Client: The target is a putative S-adenosylmethionine-dependent methyltransferase from Lactobacillales: MANLDLQFADKRKYDHVLDIGVGNGATTKYISTHFFCNSIIGIDISEKAIEQAKTKNLENNIRFEKRDIKETQYPSESFELICAFQNHFHWEDLHQSFLEIKRIMSKDGILL

The starting nanobody, numbered sequentially rather than by an antibody scheme, is: DVQLVESGGGLVQPGGSLRLSCAASESIFKNNPMAWYRQGPGEQRELVAVIYVDGFALYADSVKGRFTISRDNAKNMVYLLMSNLRPEDTAVYYCNRLGGSPWGQGTQVTVSS

Consultant: Every structure and binding effect here is a computer prediction, not a measurement.

Client: The first step is p.Tyr59Lys in the binder's CDR2, where tyrosine only grazes the target's Pro75, Ser76 and Ser78. What happens?

Consultant: The modelled interface improves, and Lys59 enters the working design. Lysine grazes the same residues, so the contacts don't explain the gain.

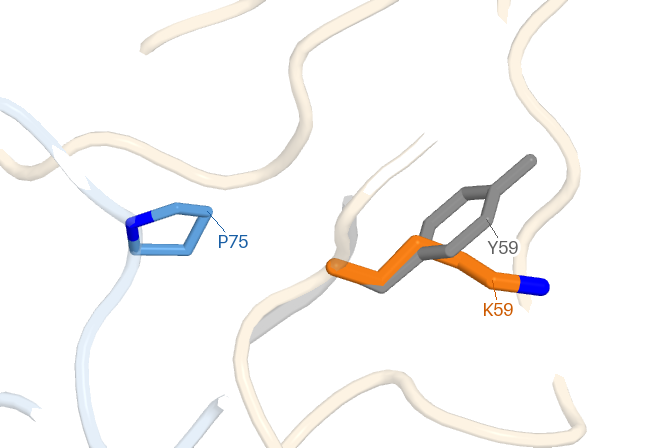
The p.Tyr59Lys swap near target Pro75, with the old side chain gray, the new one orange and the target blue. Here and below, any dashes link polar atoms that lie close in one sampled model; the description keeps to bonds found in a majority of the models.

Client: Binder Tyr52, also in CDR2, rests against target Glu65 and hydrogen-bonds to it. What about p.Tyr52Phe?

Consultant: Computed binding goes down sharply, so Tyr52 stays. No reliable binding arrangement emerges. Phenylalanine lacks only the hydroxyl, which suggests that the hydrogen bond to the carboxylate is important.

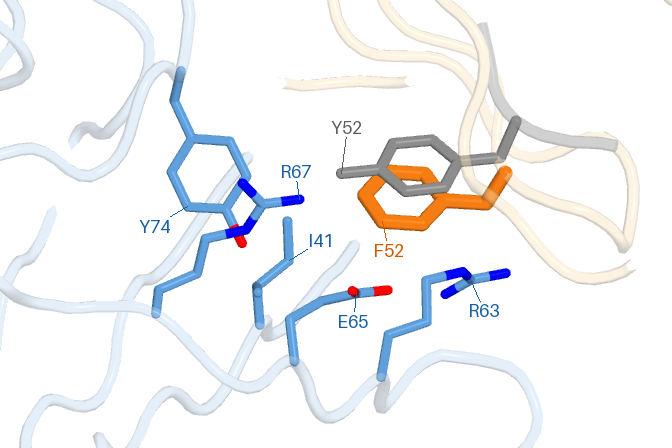
The p.Tyr52Phe swap with target Arg63, Glu65 and Arg67.

Client: And p.Leu98Met in CDR3, where leucine lies against target Gln73?

Consultant: It is predicted to be beneficial and is carried forward. Methionine keeps Gln73 and also reaches target Arg67 and Tyr74, although binder Leu47 loses its contact with Tyr74. The longer, flexible chain probably covers more of this surface.

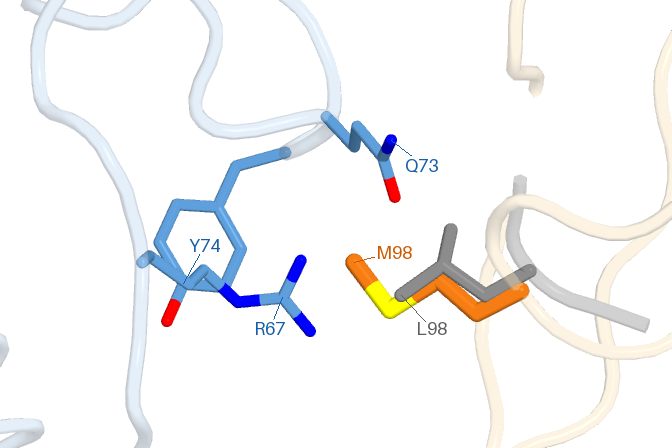
The p.Leu98Met swap beside target Arg67, Gln73 and Tyr74.

Client: Pro33 in CDR1 has no lasting contact with the target. How does p.Pro33Glu fare?

Consultant: It is predicted to be neutral, and the working design is unchanged. The glutamate sits near target Glu65, also negative, so any repulsion is apparently mild or offset.

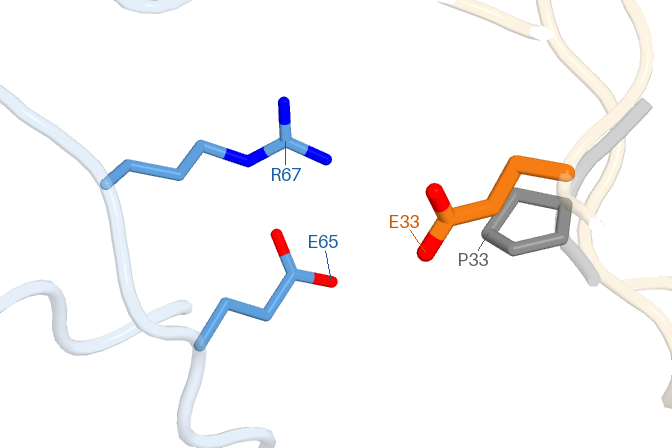
The p.Pro33Glu swap with target Glu65 and Arg67.

Client: What does p.Gly99Lys do? That CDR3 glycine just brushes target Gln73.

Consultant: It is expected to reduce affinity and is dropped. Lysine finds no steady partner, and binder Met98 loses touch with target Tyr74. Adding a side chain may disturb a loop shape that glycine allows.

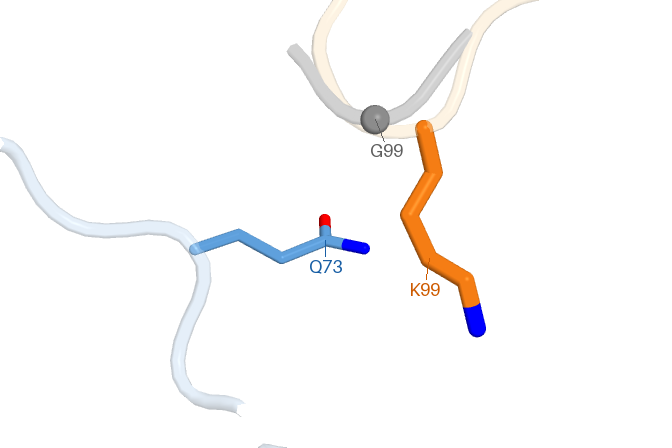
The p.Gly99Lys swap near target Gln73.

Client: The next step combines p.Asn31Gly, p.Pro33Glu and p.Met98Leu. Neither CDR1 residue holds a steady contact, while Met98 meets target Arg67, Gln73 and Tyr74.

Consultant: Computed binding goes up, and all three swaps join the working design. Gly31 has no regular partner, Glu33 again lies near target Glu65, and Leu98 touches only Gln73, while binder Leu47 regains target Tyr74. These contacts don't readily explain the gain, and no single swap can take the credit. Glu33 alone looks neutral and methionine beats leucine in the earlier step, so context may matter.

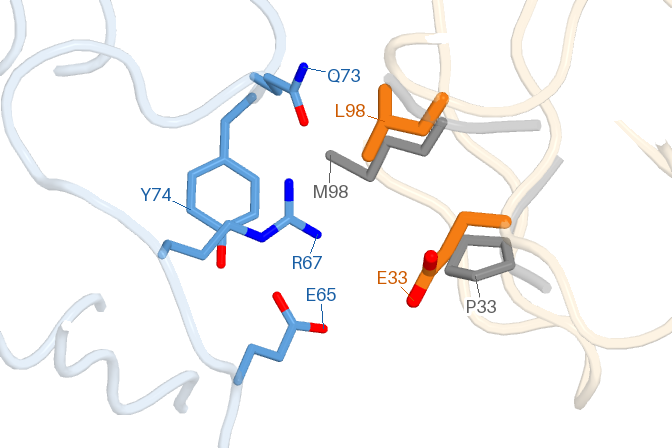
The p.Met98Leu and p.Pro33Glu swaps with target Glu65, Arg67, Gln73 and Tyr74.

Client: How about p.Val50Ala, p.Leu58Phe and p.Gly99Pro together? In CDR2, Val50 leans on target Pro75, and Leu58 nestles against target His16, Tyr74 and Pro75. Gly99 skims Gln73.

Consultant: The modelled interface deteriorates severely, and none is kept. The nanobody has no convincing placement. Alanine could leave a gap, phenylalanine could crowd its neighbours and proline could strain the loop, but this step cannot separate those effects.

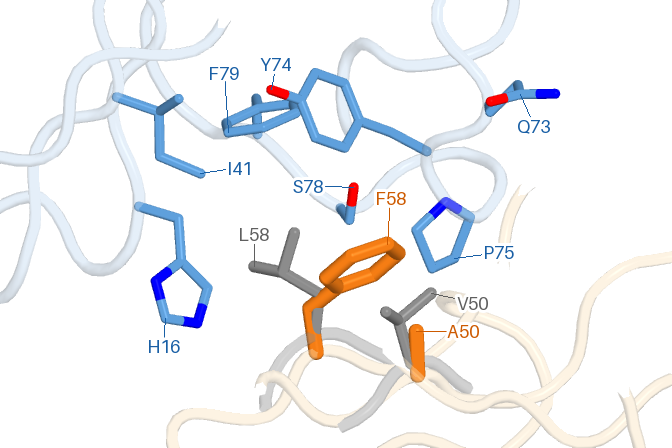
The p.Leu58Phe and p.Val50Ala swaps, overlaid on the earlier pose, with target His16, Tyr74 and Pro75.

Client: Phe56 in CDR2 lies across His16, Ser39, Ile41 and Arg63 on the target's strands. What follows from p.Phe56Ser?

Consultant: It is predicted to be very harmful, so Phe56 remains. The complex is too uncertain to assign contacts. A small polar serine presumably cannot replace a broad ring covering that patch.

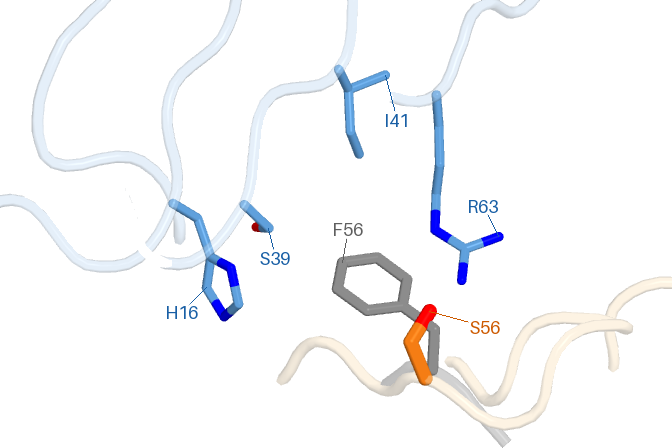
The p.Phe56Ser swap, overlaid on the earlier pose, with target His16, Ser39, Ile41 and Arg63.

Client: Now take p.Asp54Thr, p.Phe56Tyr and p.Ala57Leu, all in CDR2. Asp54 forms a salt bridge with target Arg63, Phe56 covers the strand patch, and Ala57 lightly touches target His16.

Consultant: The set is expected to reduce affinity greatly and is discarded. No dependable pose is found. Threonine cannot supply the bridge's negative charge, a plausible cause, though the two larger side chains may contribute.

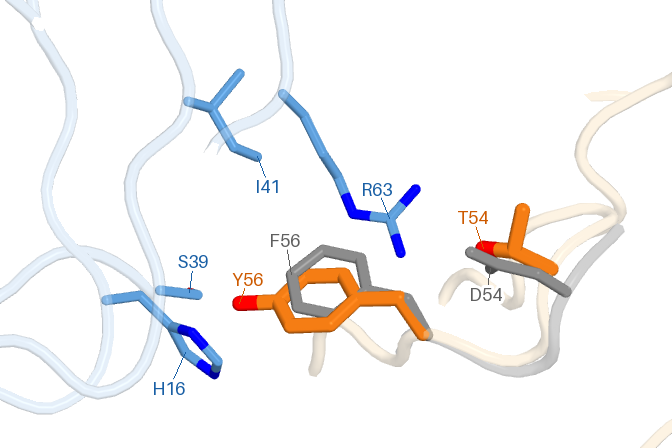
The p.Phe56Tyr and p.Asp54Thr swaps, placed on the earlier pose, with target His16, Ser39, Ile41 and Arg63.

Client: What of p.Glu33Leu, p.Lys59Tyr and p.Gly99Arg? Binder Glu33 is near target Glu65, Lys59 grazes the target loop around Pro75, and Gly99 brushes Gln73.

Consultant: Together they are predicted to be strongly deleterious, so the working design stands. The binding arrangement is unresolved. Undoing the earlier gain at position 59 and replacing Gly99 may both cost something, but neither is isolated here.

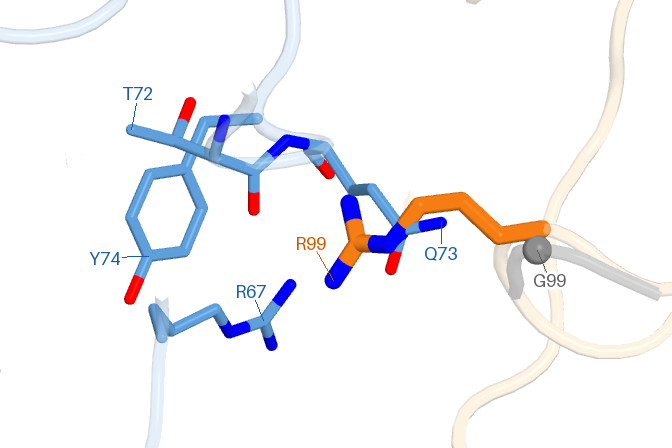
The p.Gly99Arg swap, placed on the earlier pose, with target Arg67, Thr72, Gln73 and Tyr74.

Client: And p.Leu58Phe alone, replacing the leucine against target His16, Tyr74 and Pro75?

Consultant: Computed binding goes down steeply, and Leu58 is retained. The variant cannot be placed with confidence. Both residues are hydrophobic, so shape is the likely problem, with a rigid ring fitting poorly where a branched chain sits.

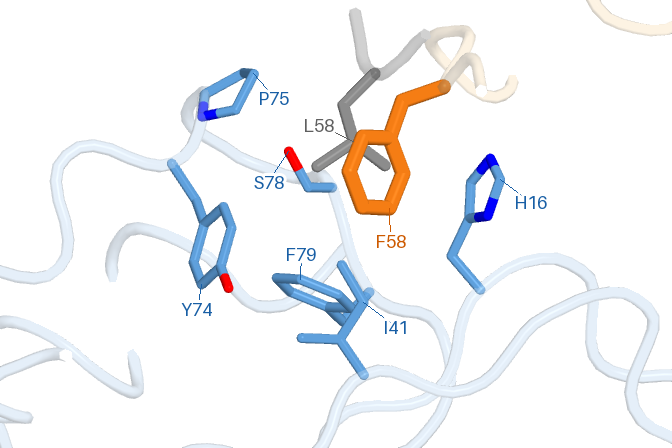
The p.Leu58Phe swap among target His16, Tyr74, Pro75 and Phe79.

Client: What about p.Phe56Tyr by itself, at the ring covering target His16, Ser39, Ile41 and Arg63?

Consultant: The modelled interface deteriorates, though less than with serine, and the swap is left out. Tyrosine keeps those contacts and adds hydrogen bonds to His16 and Ser39, while binder Leu58 gains target Phe79. The contacts alone don't explain the loss. Perhaps the new bonds fail to repay the cost of stripping water from the hydroxyl.

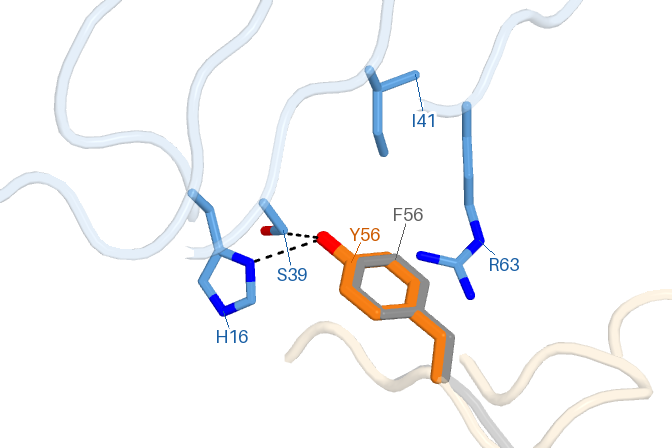
The p.Phe56Tyr swap against target His16, Ser39, Ile41 and Arg63.

Client: Binder Asp54 pairs its charge with target Arg63. How does p.Asp54Ser do?

Consultant: It is predicted to be highly deleterious, so aspartate stays. Serine hardly reaches Arg63 and the salt bridge is gone, suggesting that this site needs a negative charge rather than mere polarity.

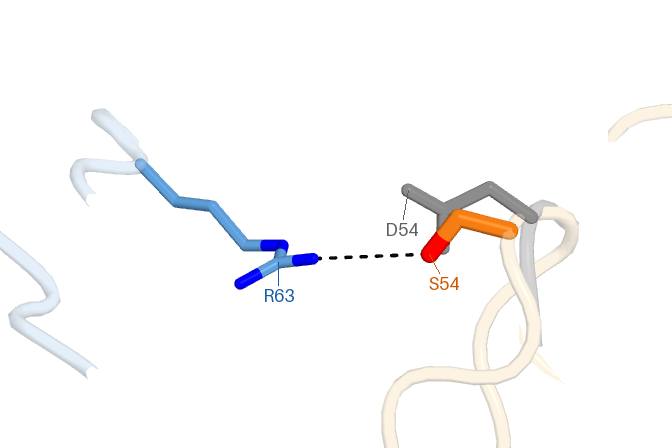
The p.Asp54Ser swap beside target Arg63.

Client: Suppose p.Phe56Asn, p.Leu98Ile and p.Gly99Arg come together. Phe56 covers the strand patch, Leu98 rests on target Gln73, and Gly99 skims that same residue.

Consultant: Computed binding goes down a long way, and nothing is adopted. Asn56 only grazes target Arg63, which binder Tyr52 now contacts. Ile98 and Arg99 both meet Gln73, but Arg99 brings its positive charge near target Arg67. Lost ring packing and charge repulsion are both plausible causes.

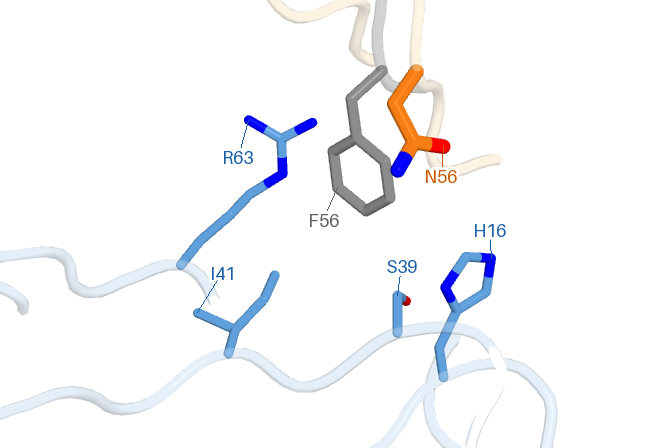
The p.Phe56Asn swap with target His16, Ser39, Ile41 and Arg63.

Client: What happens with p.Tyr52Glu, at the tyrosine hydrogen-bonded to target Glu65?

Consultant: It is expected to reduce affinity drastically, and Tyr52 is kept. No trustworthy complex emerges. Glutamate may repel Glu65, but since phenylalanine also fares badly, the shared explanation is probably loss of the hydrogen-bond donor.

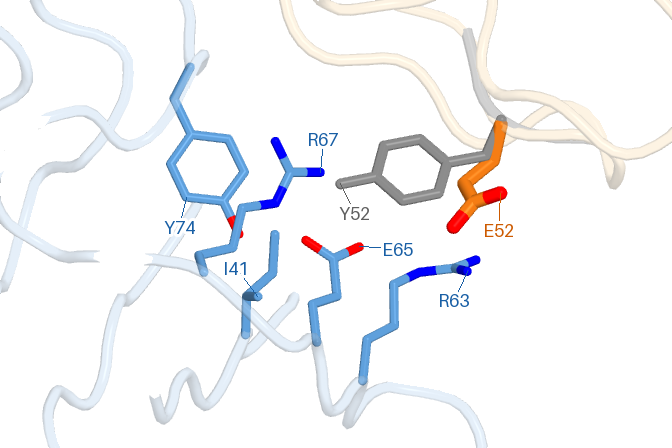
The p.Tyr52Glu swap, overlaid on the earlier pose, with target Arg63, Glu65 and Arg67.

Client: And p.Phe56Gln, where the ring spans target His16, Ser39, Ile41 and Arg63?

Consultant: The modelled interface deteriorates greatly, so phenylalanine stays. Glutamine retains only a faint touch on Arg63, and binder Tyr52 again settles against that arginine. Even a longer polar chain seems unable to replace the flat hydrophobic face.

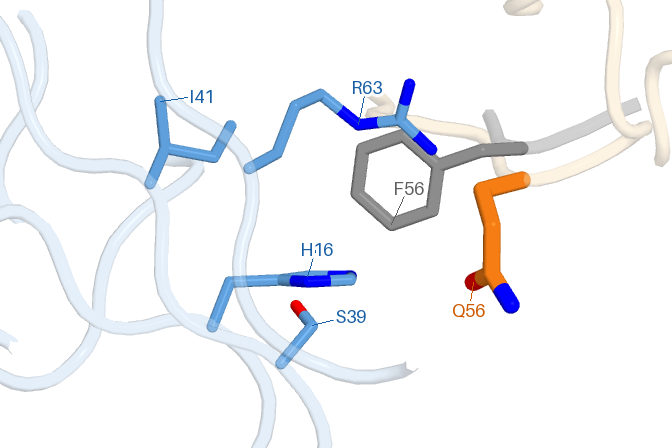
The p.Phe56Gln swap near target His16, Ser39, Ile41 and Arg63.

Client: How does p.Leu58Gly fare, given leucine's contacts with target His16, Tyr74 and Pro75?

Consultant: It is predicted to be very harmful and is set aside. The nanobody's position becomes uncertain. Glycine probably leaves a cavity, which, alongside the phenylalanine result, points to a site that is selective about size.

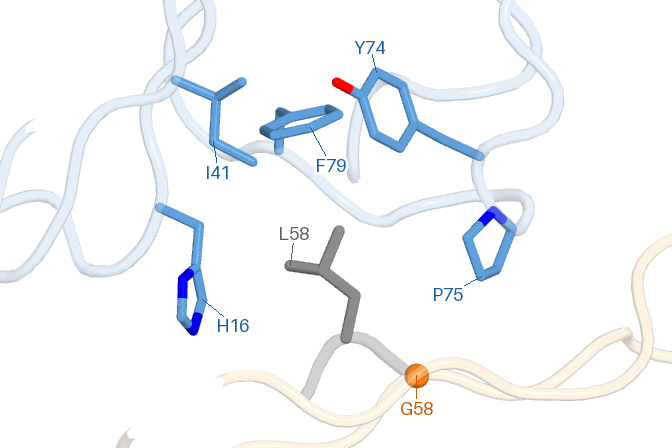
The p.Leu58Gly swap among target His16, Tyr74, Pro75 and Phe79.

Client: Which design comes out best overall?

Consultant: The working design carrying p.Asn31Gly, p.Pro33Glu and p.Tyr59Lys, with position 98 back at leucine. Its computed binding is far better than the start's, and its interface is confidently modelled. The sequence is: DVQLVESGGGLVQPGGSLRLSCAASESIFKGNEMAWYRQGPGEQRELVAVIYVDGFALKADSVKGRFTISRDNAKNMVYLLMSNLRPEDTAVYYCNRLGGSPWGQGTQVTVSS

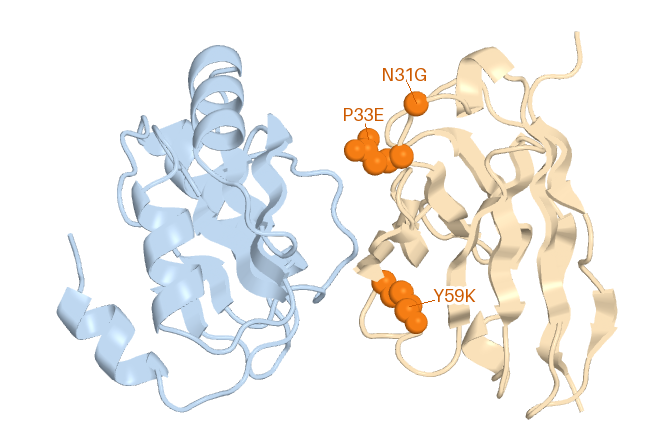
The whole final complex, with the target pale blue, the binder pale orange and the side chains that differ from the start as orange spheres.

Client: So what does this target want from a binder?

Consultant: The predictions favor an interface built on CDR2: Tyr52 donating a hydrogen bond to target Glu65, a negative Asp54 facing Arg63, a nonpolar Phe56 ring over the strand patch, and a medium-sized hydrophobic Leu58 against His16, Tyr74 and Pro75.

Around that core, binder Leu47 and Val50 meet target Pro75, binder Asp61 makes a backbone hydrogen bond with target Ser76, and binder Lys64 forms a salt bridge with target Asp15, though none is tested alone. Leucine or methionine suits position 98, against target Gln73.

The predicted gains come from the periphery, so the predictions favor varying the edges while preserving the core. They argue against removing the hydroxyl at 52 or the charge at 54, adding polarity at 56, greatly shrinking or enlarging 58, and replacing Gly99 with a long, positive side chain.